Researcher: The target is a DUF2283 domain-containing protein from the TACK group, with this sequence: MGLKTLLELLKGLIYSLERRCGIKLPREVTEVYLDEDHDLLFIRFSEPVRQEVGEPLPTRTPVTLFTEEGSGKITALEIIGISDLLEELFEEKLSRRL

The starting antibody Fv is: VH: QVQLVESGGGVVQPGRSLRLSCAASGFTFSSDNMHWVRQAPGKGLEWVAVIFVNPDVKYSVDSVKGRFTISRDNSKNTLFLQMNSLRAEDTAVYYCAKTGYDPFEFEEDMVWGQGTTVTVSS VL: QSVLTQPPSVSAAPGQKVTISCSGSSSIIYGSFISWYQQLPGTAPKLLIYDDKKRASGIPDRFSGSKSGTSTTLGITGLQTGDEADYYCGTWIFNEGKMVFGGGTKLTVL

This is the structural model for those sequences.
């Protein structure tokens, strides 16, 4: 998988979550962390200065939206089962691209 | 092609119940959130309810809470709206709707059914 | 009252340009994705504009969307008699778990 394809998948993932969940996510991603052994993807949008609060998104695959207490700023996403989420969100369109 | 076909509308007295159905085809029904939107005669669009891909997540407009229940049967590609304790102000054309999207082209579309008419009058 | 406010009607002659406004709170206008819908007489609505500015498939480029201040705007140039319809803006409000539509705008082509 080339770098261009990886970036396109990340953009598509964020776009799909926005459309599926009806939420507007931050445009800048500062960190992406993949734990392949646990099929976990973590996306950091900004560093919180206060405690983060987690809220589940309305997907079948567990996706947690983190917001900063007080400000309500969206700071991160945590995806448990990223392989399942890609299938859930992309389906036939992902197959056609690979 | 994507199709949504509503059914179950009719004329009923206040206080009665109706169950609307929306038959879906041409897409993977279980992968999309589904909506009901209504339009009273001569009036604008009013969103009624949504059920998410996770069907335990549902929302509805305040005026129907406790009376209307949205549900889905993914094995039959069918969306439902159970409407209890119907009132005259529930008289409307009821549409089901879904949003499709392409995560690689960043394109979105939306498909609406043609609607089913519910009339609540004495 | 509607969370999204539209003028009840607008009119213009064939070939001309019209704009339809959709006003709301700053948190809604900038915190959500605004869509525009066309409803021709006697038909179901159809999507014109999504994600504030993007045209749906098959929508000609004389339809456009924009944002300014506390409102978004649907622009229609080169008006045709077939554009005579009701137009709605709409969006999903994540914090409240609901979709909202504007009150609708009737476009008359004179």
């Amino acid at each position: 998988m080339g770098l261009k394809t990886l970036l396109e998948l990340l953009k598509g993932l964020i776009y799909s979550l926005e459309r599926r969940c009806g939420i507007k996510l931050p445009r800048e991603v500062t960190e992406v962390y993949l734990d392949e052994d646990h099929d976990l993807l973590f996306i950091r949008f900004s560093e919180p200065v206060r405690q983060e609060v987690g809220e589940p998104l309305p997907t079948r695959t567990p996706v947690t939206l983190f917001t900063e207490e007080g400000s309500g700023k969206i700071t991160a996403l945590e995806i448990i089962g990223i392989s399942d989420l890609l299938e859930e969100l992309f389906e036939e369109k992902l197959s056609r691209r690979l | 092609q994507v199709q949504l076909v509503e059914s179950g509308g009719g004329v009923v007295q206040p206080g009665r119940s109706l169950r609307l159905s929306c038959a879906a085809s041409g897409f993977t029904f279980s992968s999309d959130n589904m909506h009901w939107v209504r339009q009273a005669p001569g009036k604008g669009l009013e969103w009624v309810a949504v059920i998410f891909v996770n069907p335990d997540v549902k929302y509805s407009v305040d005026s129907v809470k406790g009376r209307f229940t949205i549900s889905r049967d993914n094995s039959k590609n069918t969306l439902f709206l159970q409407m209890n304790s119907l009132r005259a102000e529930d008289t409307a054309v009821y549409y089901c709707a879904k949003t499709g999207y392409d995560p690689f082209e960043f394109e979105e579309d939306m498909v609406w059914g043609q609607g089913t008419t519910v009339t609540v009058s004495s | 009252q509607s969370v999204l406010t539209q003028p009840p009607s607008v009119s213009a002659a064939p070939g001309q340009k019209v704009t339809i406004s959709c006003s709301g709170s700053s948190s809604i206008i900038y915190g959500s994705f605004i869509s525009w819908y066309q409803q021709l007489p006697g038909t179901a609505p159809k999507l014109l504009i999504y994600d504030d500015k993007k045209r749906a498939s098959g929508i000609p480029d004389r339809f456009s969307g924009s944002k300014s201040g506390t409102s978004t705007t649907l622009g229609i140039t080169g008006l045709q008699t077939g554009d005579e319809a009701d137009y709605y803006c709409g969006t999903w409000i994540f914090n409240e778990g609901k979709m909202v539509f504007g009150g609708g705008t009737k476009l008359t082509v004179l």

Modeller: All the structures and binding effects we discuss are computed, not measured.

Researcher: Numbering sequentially along each chain, the first variant is VL Phe33→Tyr. In CDR-L1, this phenylalanine rests against target Glu18, Arg19 and Lys24. What does adding a hydroxyl do?

Modeller: Computed binding goes down, so Phe33 stays. The variant has no reliable pose from which to read contacts. The hydroxyl may crowd the site or lack a partner there, but that is conjecture.

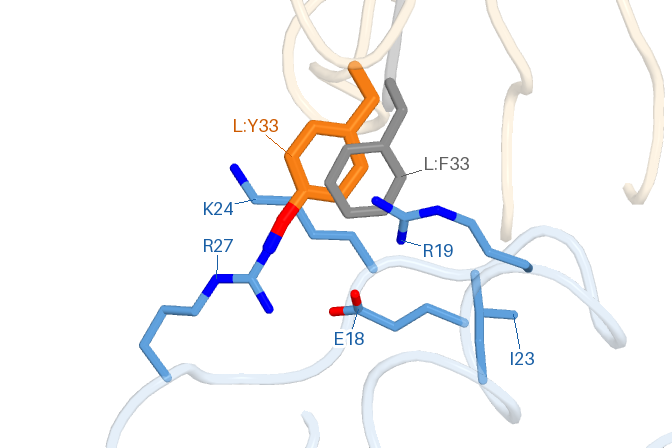
VL Phe33→Tyr, with the old side chain in gray, the new one in orange, and target Glu18, Arg19, Ile23, Lys24 and Arg27 in blue. Dashes in these pictures mark polar contacts in a single prediction; the text goes by what most predictions agree on, which may be fewer bonds.

Researcher: VH Ser30, in CDR-H1, only grazes target Arg60. How does Ser30→Ala fare?

Modeller: It ranks about level with the baseline, our best design so far, and is not kept. Alanine makes no consistent contact with the target, and the serine hydroxyl probably contributes little.

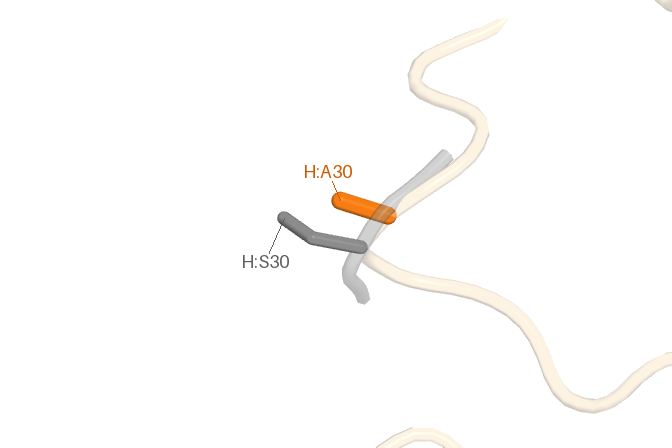
VH Ser30→Ala, with no target residue near enough to draw.

Researcher: VL Trp92, in CDR-L3, lies against target Gly22. What about Trp92→His?

Modeller: That scores below the baseline, and tryptophan stays. The new contacts are uncertain. Glycine leaves its backbone open to a broad, flat ring, and the smaller, more polar histidine plausibly covers that surface less well.

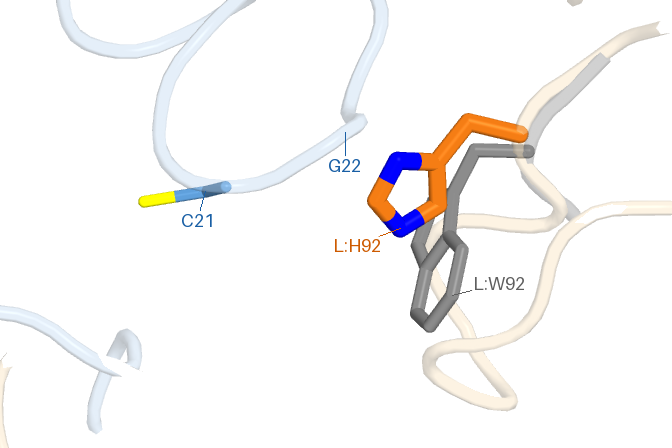
VL Trp92→His, overlaid on the baseline pose beside target Cys21 and Gly22.

Researcher: In CDR-H3, VH Glu107 hydrogen-bonds through its backbone to target Tyr15. What happens with Glu107→Ile?

Modeller: The modelled interaction gets far weaker, so the mutation is dropped. No dependable pose emerges, and a backbone bond alone doesn't explain such sensitivity to the side chain. Perhaps isoleucine, hydrophobic and branched close to the backbone, disturbs the shape of the loop.

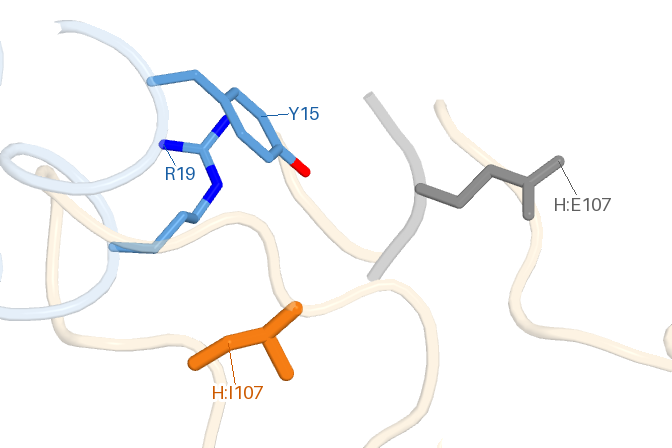
VH Glu107→Ile, overlaid on the baseline pose beside target Tyr15 and Arg19.

Researcher: VH Tyr101, in the same loop, nestles against target Tyr15, Ser16 and Arg19. It hydrogen-bonds to the target's Arg20 and Leu89 backbone, while its own backbone bonds to target Lys93. How does Tyr101→Thr compare?

Modeller: It ranks far lower, and Tyr101 is retained. The variant can't be placed with confidence, but threonine is probably too short to replace either the ring's packing or the hydrogen bonds made at its tip.

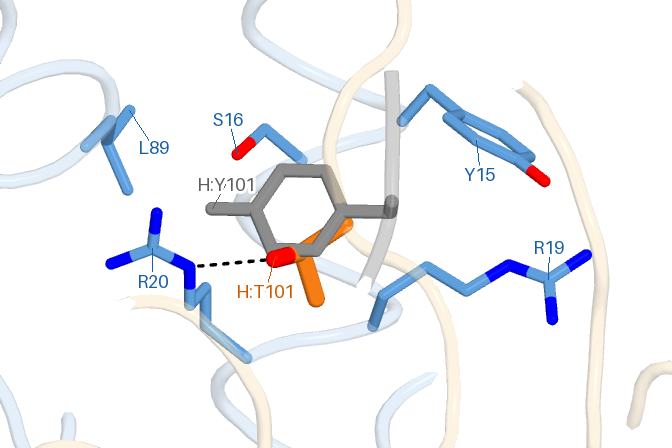
VH Tyr101→Thr with target Tyr15, Ser16, Arg19, Arg20 and Leu89.

Researcher: VL Phe94, in CDR-L3, sits against target Ile23, Leu57 and Leu65. What does Phe94→Tyr do?

Modeller: Computed binding goes down, leaving the baseline as it is. Where the tyrosine settles is unclear. Those target side chains form a hydrophobic patch, where a hydroxyl would likely give up its water without gaining a good hydrogen bond.

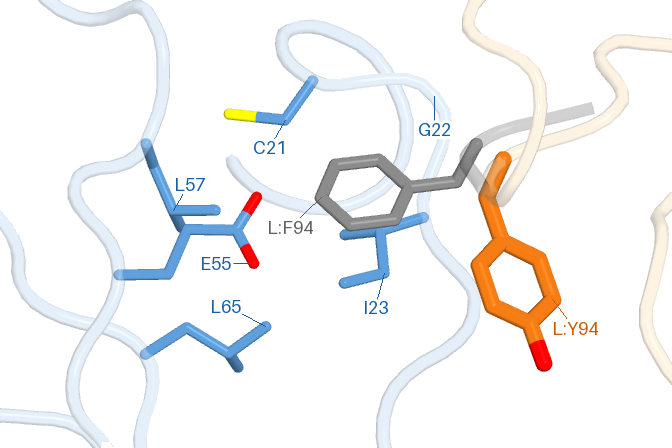
VL Phe94→Tyr, overlaid on the baseline pose among target Cys21, Gly22, Ile23, Glu55, Leu57 and Leu65.

Researcher: Also in CDR-L3, VL Gly97 has no lasting contact with the target. What about Gly97→Lys?

Modeller: This variant scores above the baseline and replaces it. The lysine forms a salt bridge with Glu55 on a target strand. The gain probably comes from a long, positive side chain reaching a charge that glycine cannot.

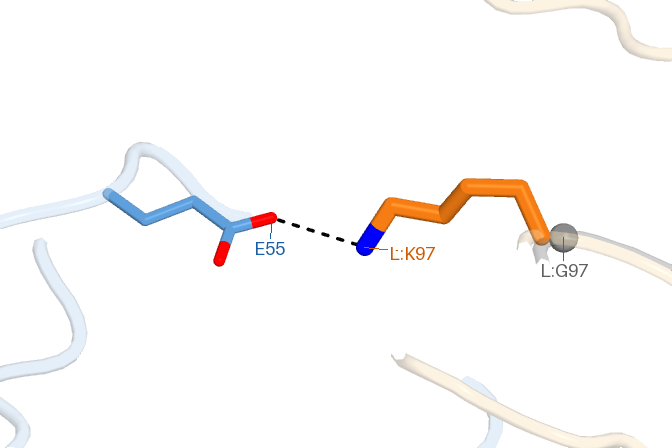
VL Gly97→Lys with target Glu55.

Researcher: VL Gly31, in CDR-L1, just brushes target Lys24. How does Gly31→Asp come out?

Modeller: Computed binding is essentially unchanged, so glycine stays. Despite the opposite charges, aspartate also only skims Lys24, and elsewhere VH Tyr101 loses its backbone hydrogen bond to target Lys93. Merely being near a complementary charge seems to be insufficient.

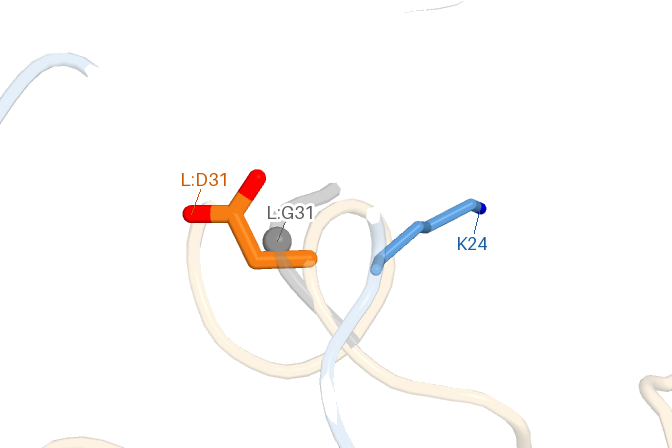
VL Gly31→Asp with target Lys24.

Researcher: Back at VH Glu107, with its backbone bond to target Tyr15, what does Glu107→Lys give?

Modeller: It ranks higher, and VH Lys107 joins VL Lys97 in the baseline. The backbone bond persists and nothing new appears, so the contacts don't explain the gain. Given the isoleucine result, the position may suit a long, flexible, polar side chain. A positive one might also ease repulsion within this acidic CDR-H3.

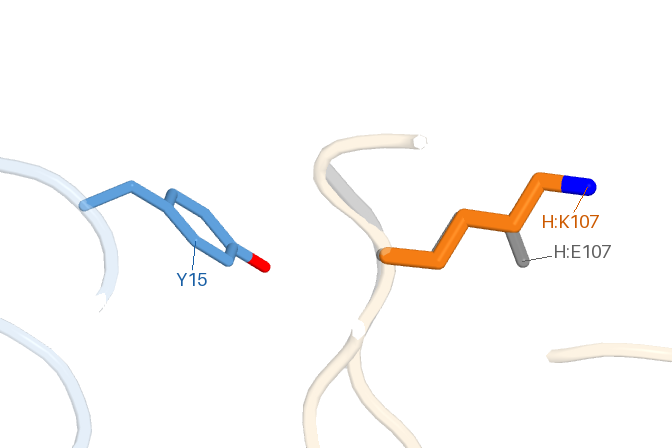
VH Glu107→Lys with target Tyr15.

Researcher: VL Tyr30, in CDR-L1, uses its backbone to hydrogen-bond to target Lys24. What is the effect of Tyr30→Gly?

Modeller: The two designs score about the same, and the baseline keeps tyrosine. Glycine makes the same backbone bond, which suggests that the ring adds little to this interface.

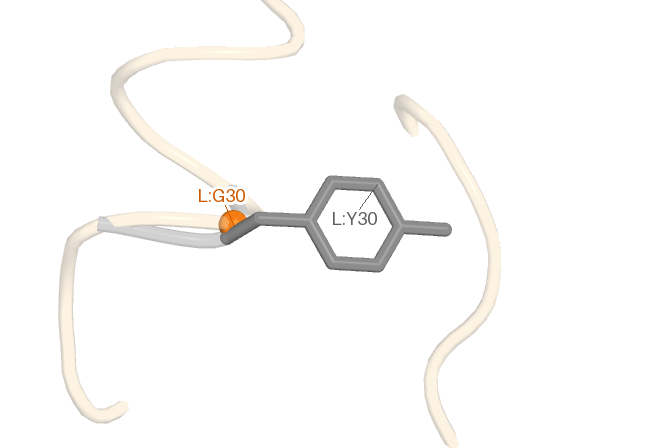
VL Tyr30→Gly, with no target residue close enough to show.

Researcher: VL Asp51, in CDR-L2, forms a salt bridge with target Arg19. And Asp51→Tyr?

Modeller: It scores far below the baseline and is set aside. Tyrosine lies against target Tyr15 and Arg19 and hydrogen-bonds to target Glu18 and Arg27, but the salt bridge is gone. Although VH Asp102 gains contact with target Lys93, VH Tyr101 loses its packing there and its bond to the target's Leu89 backbone. VL Phe33 also comes away from Arg19. The new contacts apparently cannot repay a lost charge pair and unsettled neighbours.

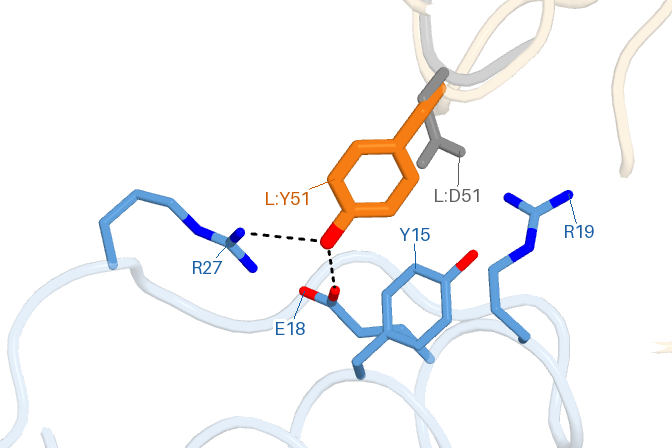
VL Asp51→Tyr with target Tyr15, Glu18, Arg19 and Arg27.

Researcher: VH Val57, in CDR-H2, touches target Pro58. Where does Val57→Phe land?

Modeller: The modelled interaction gets stronger, and this becomes the baseline. The ring spans target Pro56, Leu57 and Pro58. In CDR-H1, VH Ser30 gains a backbone hydrogen bond to target Arg60, VH Ser31 meets target Glu92, and VH Asp32 forms a salt bridge with target Lys93. Meanwhile, VH Pro103 loses contact with target Gly12, as does VH Phe104 with Lys93. Wider coverage of the nonpolar stretch is a likely reason for the gain, perhaps helped by the shifts in CDR-H1.

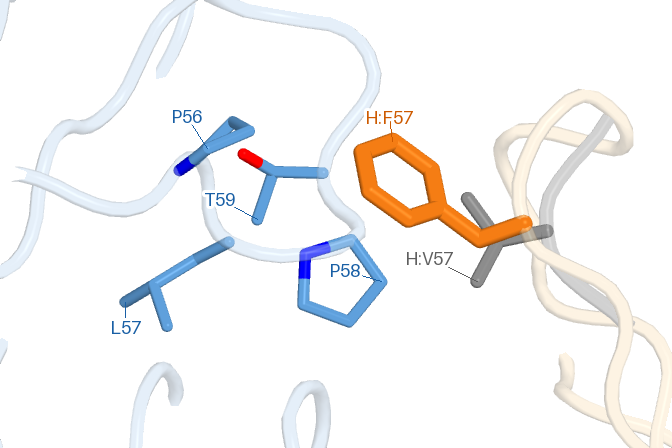
VH Val57→Phe with target Pro56, Leu57, Pro58 and Thr59.

Researcher: Returning to VL Phe33, which rests on target Glu18, Arg19 and Lys24, what about Phe33→Glu?

Modeller: That ranks lower, so phenylalanine remains. Glutamate makes a salt bridge with Arg19 and still touches Lys24, but the packing against Glu18 and Arg19 is lost. VH Ser31 and Tyr101 lose their packing on target Glu92 and Lys93, respectively, although VL Lys54 no longer sits near the like charge of Arg19. Since tyrosine also ranks lower, this site seems to prefer a wholly nonpolar ring lying along the hydrocarbon parts of the charged side chains.

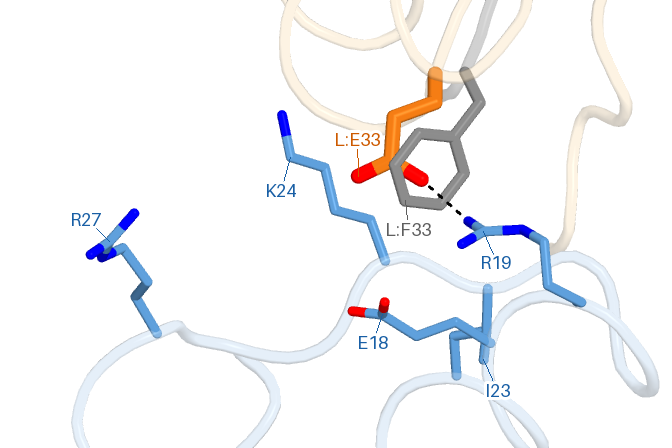
VL Phe33→Glu with target Glu18, Arg19, Ile23, Lys24 and Arg27.

Researcher: VH Phe57 now covers target Pro56, Leu57 and Pro58. What does Phe57→Trp do?

Modeller: Computed binding goes down, and Phe57 is kept. Tryptophan touches the same residues, so the contacts offer no explanation. With valine and tryptophan both below phenylalanine, there may be a preferred size, beyond which extra bulk fits awkwardly.

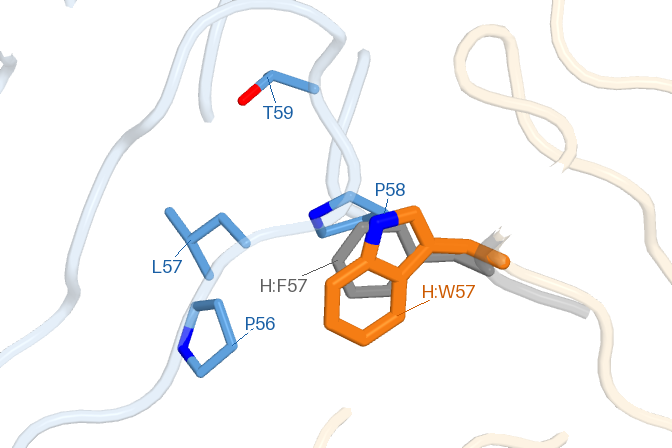
VH Phe57→Trp with target Pro56, Leu57, Pro58 and Thr59.

Researcher: VH Phe52, also in CDR-H2, contacts target Cys21 and Pro58. How does Phe52→Leu fare?

Modeller: With leucine the modelled interaction gets weaker, so the baseline stands. Leucine reaches Pro58 but not Cys21. VH Ser30 and Ser31 lose their backbone bonds to target Arg60 and Arg20, respectively, and VH Phe57 slips off target Pro56. The ring at VH position 52 probably bridges two parts of the target and steadies the surrounding contacts.

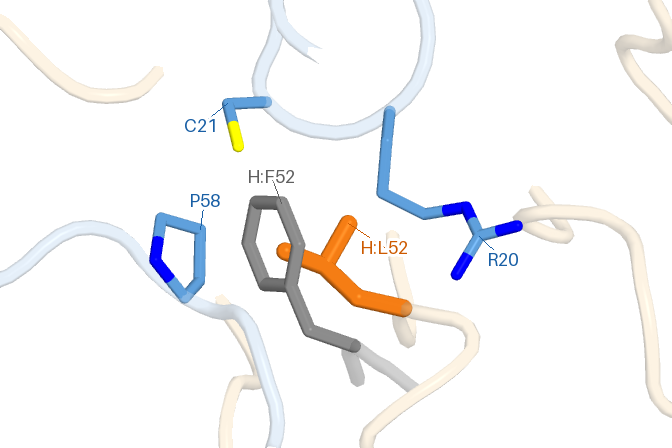
VH Phe52→Leu with target Arg20, Cys21 and Pro58.

Researcher: Which design is best overall?

Modeller: The one combining VL Gly97→Lys, VH Glu107→Lys and VH Val57→Phe. It ranks far higher than the start, and its interface is predicted with confidence. Its sequence is: VH: QVQLVESGGGVVQPGRSLRLSCAASGFTFSSDNMHWVRQAPGKGLEWVAVIFVNPDFKYSVDSVKGRFTISRDNSKNTLFLQMNSLRAEDTAVYYCAKTGYDPFEFKEDMVWGQGTTVTVSS VL: QSVLTQPPSVSAAPGQKVTISCSGSSSIIYGSFISWYQQLPGTAPKLLIYDDKKRASGIPDRFSGSKSGTSTTLGITGLQTGDEADYYCGTWIFNEKKMVFGGGTKLTVL

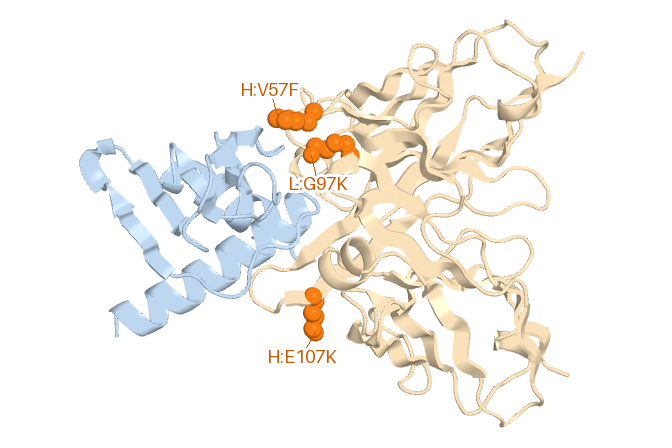
The whole final complex, with the target in pale blue, the binder in pale orange and the side chains that differ from the start as orange spheres.

Researcher: What does this target want from a binder?

Modeller: The predictions favor well-fitted aromatic rings. VH Tyr101 combines packing and hydrogen bonding on the target helix carrying Tyr15 and Arg20, and VL Phe33 lies along target Glu18, Arg19 and Lys24. VL Trp92 covers target Gly22, VL Phe94 occupies the hydrophobic patch beside it, and VH Phe52 and Phe57 meet around target Pro58.

They also favor charges that reach a partner: aspartate at VL 51 for target Arg19, and lysine at VL 97 for target Glu55. At VH 107, whose backbone bonds to target Tyr15, lysine ranks highest of the residues compared. The side chains at VH 30, VL 30 and VL 31 appear to matter little.

The predictions argue most strongly against shrinking VH Tyr101, trading the VL Asp51 salt bridge for a bulky ring, or putting isoleucine at VH 107. They also disfavor added polarity at VL 33 and 94, smaller side chains at VH 52 and VL 92, and enlarging VH Phe57 to tryptophan.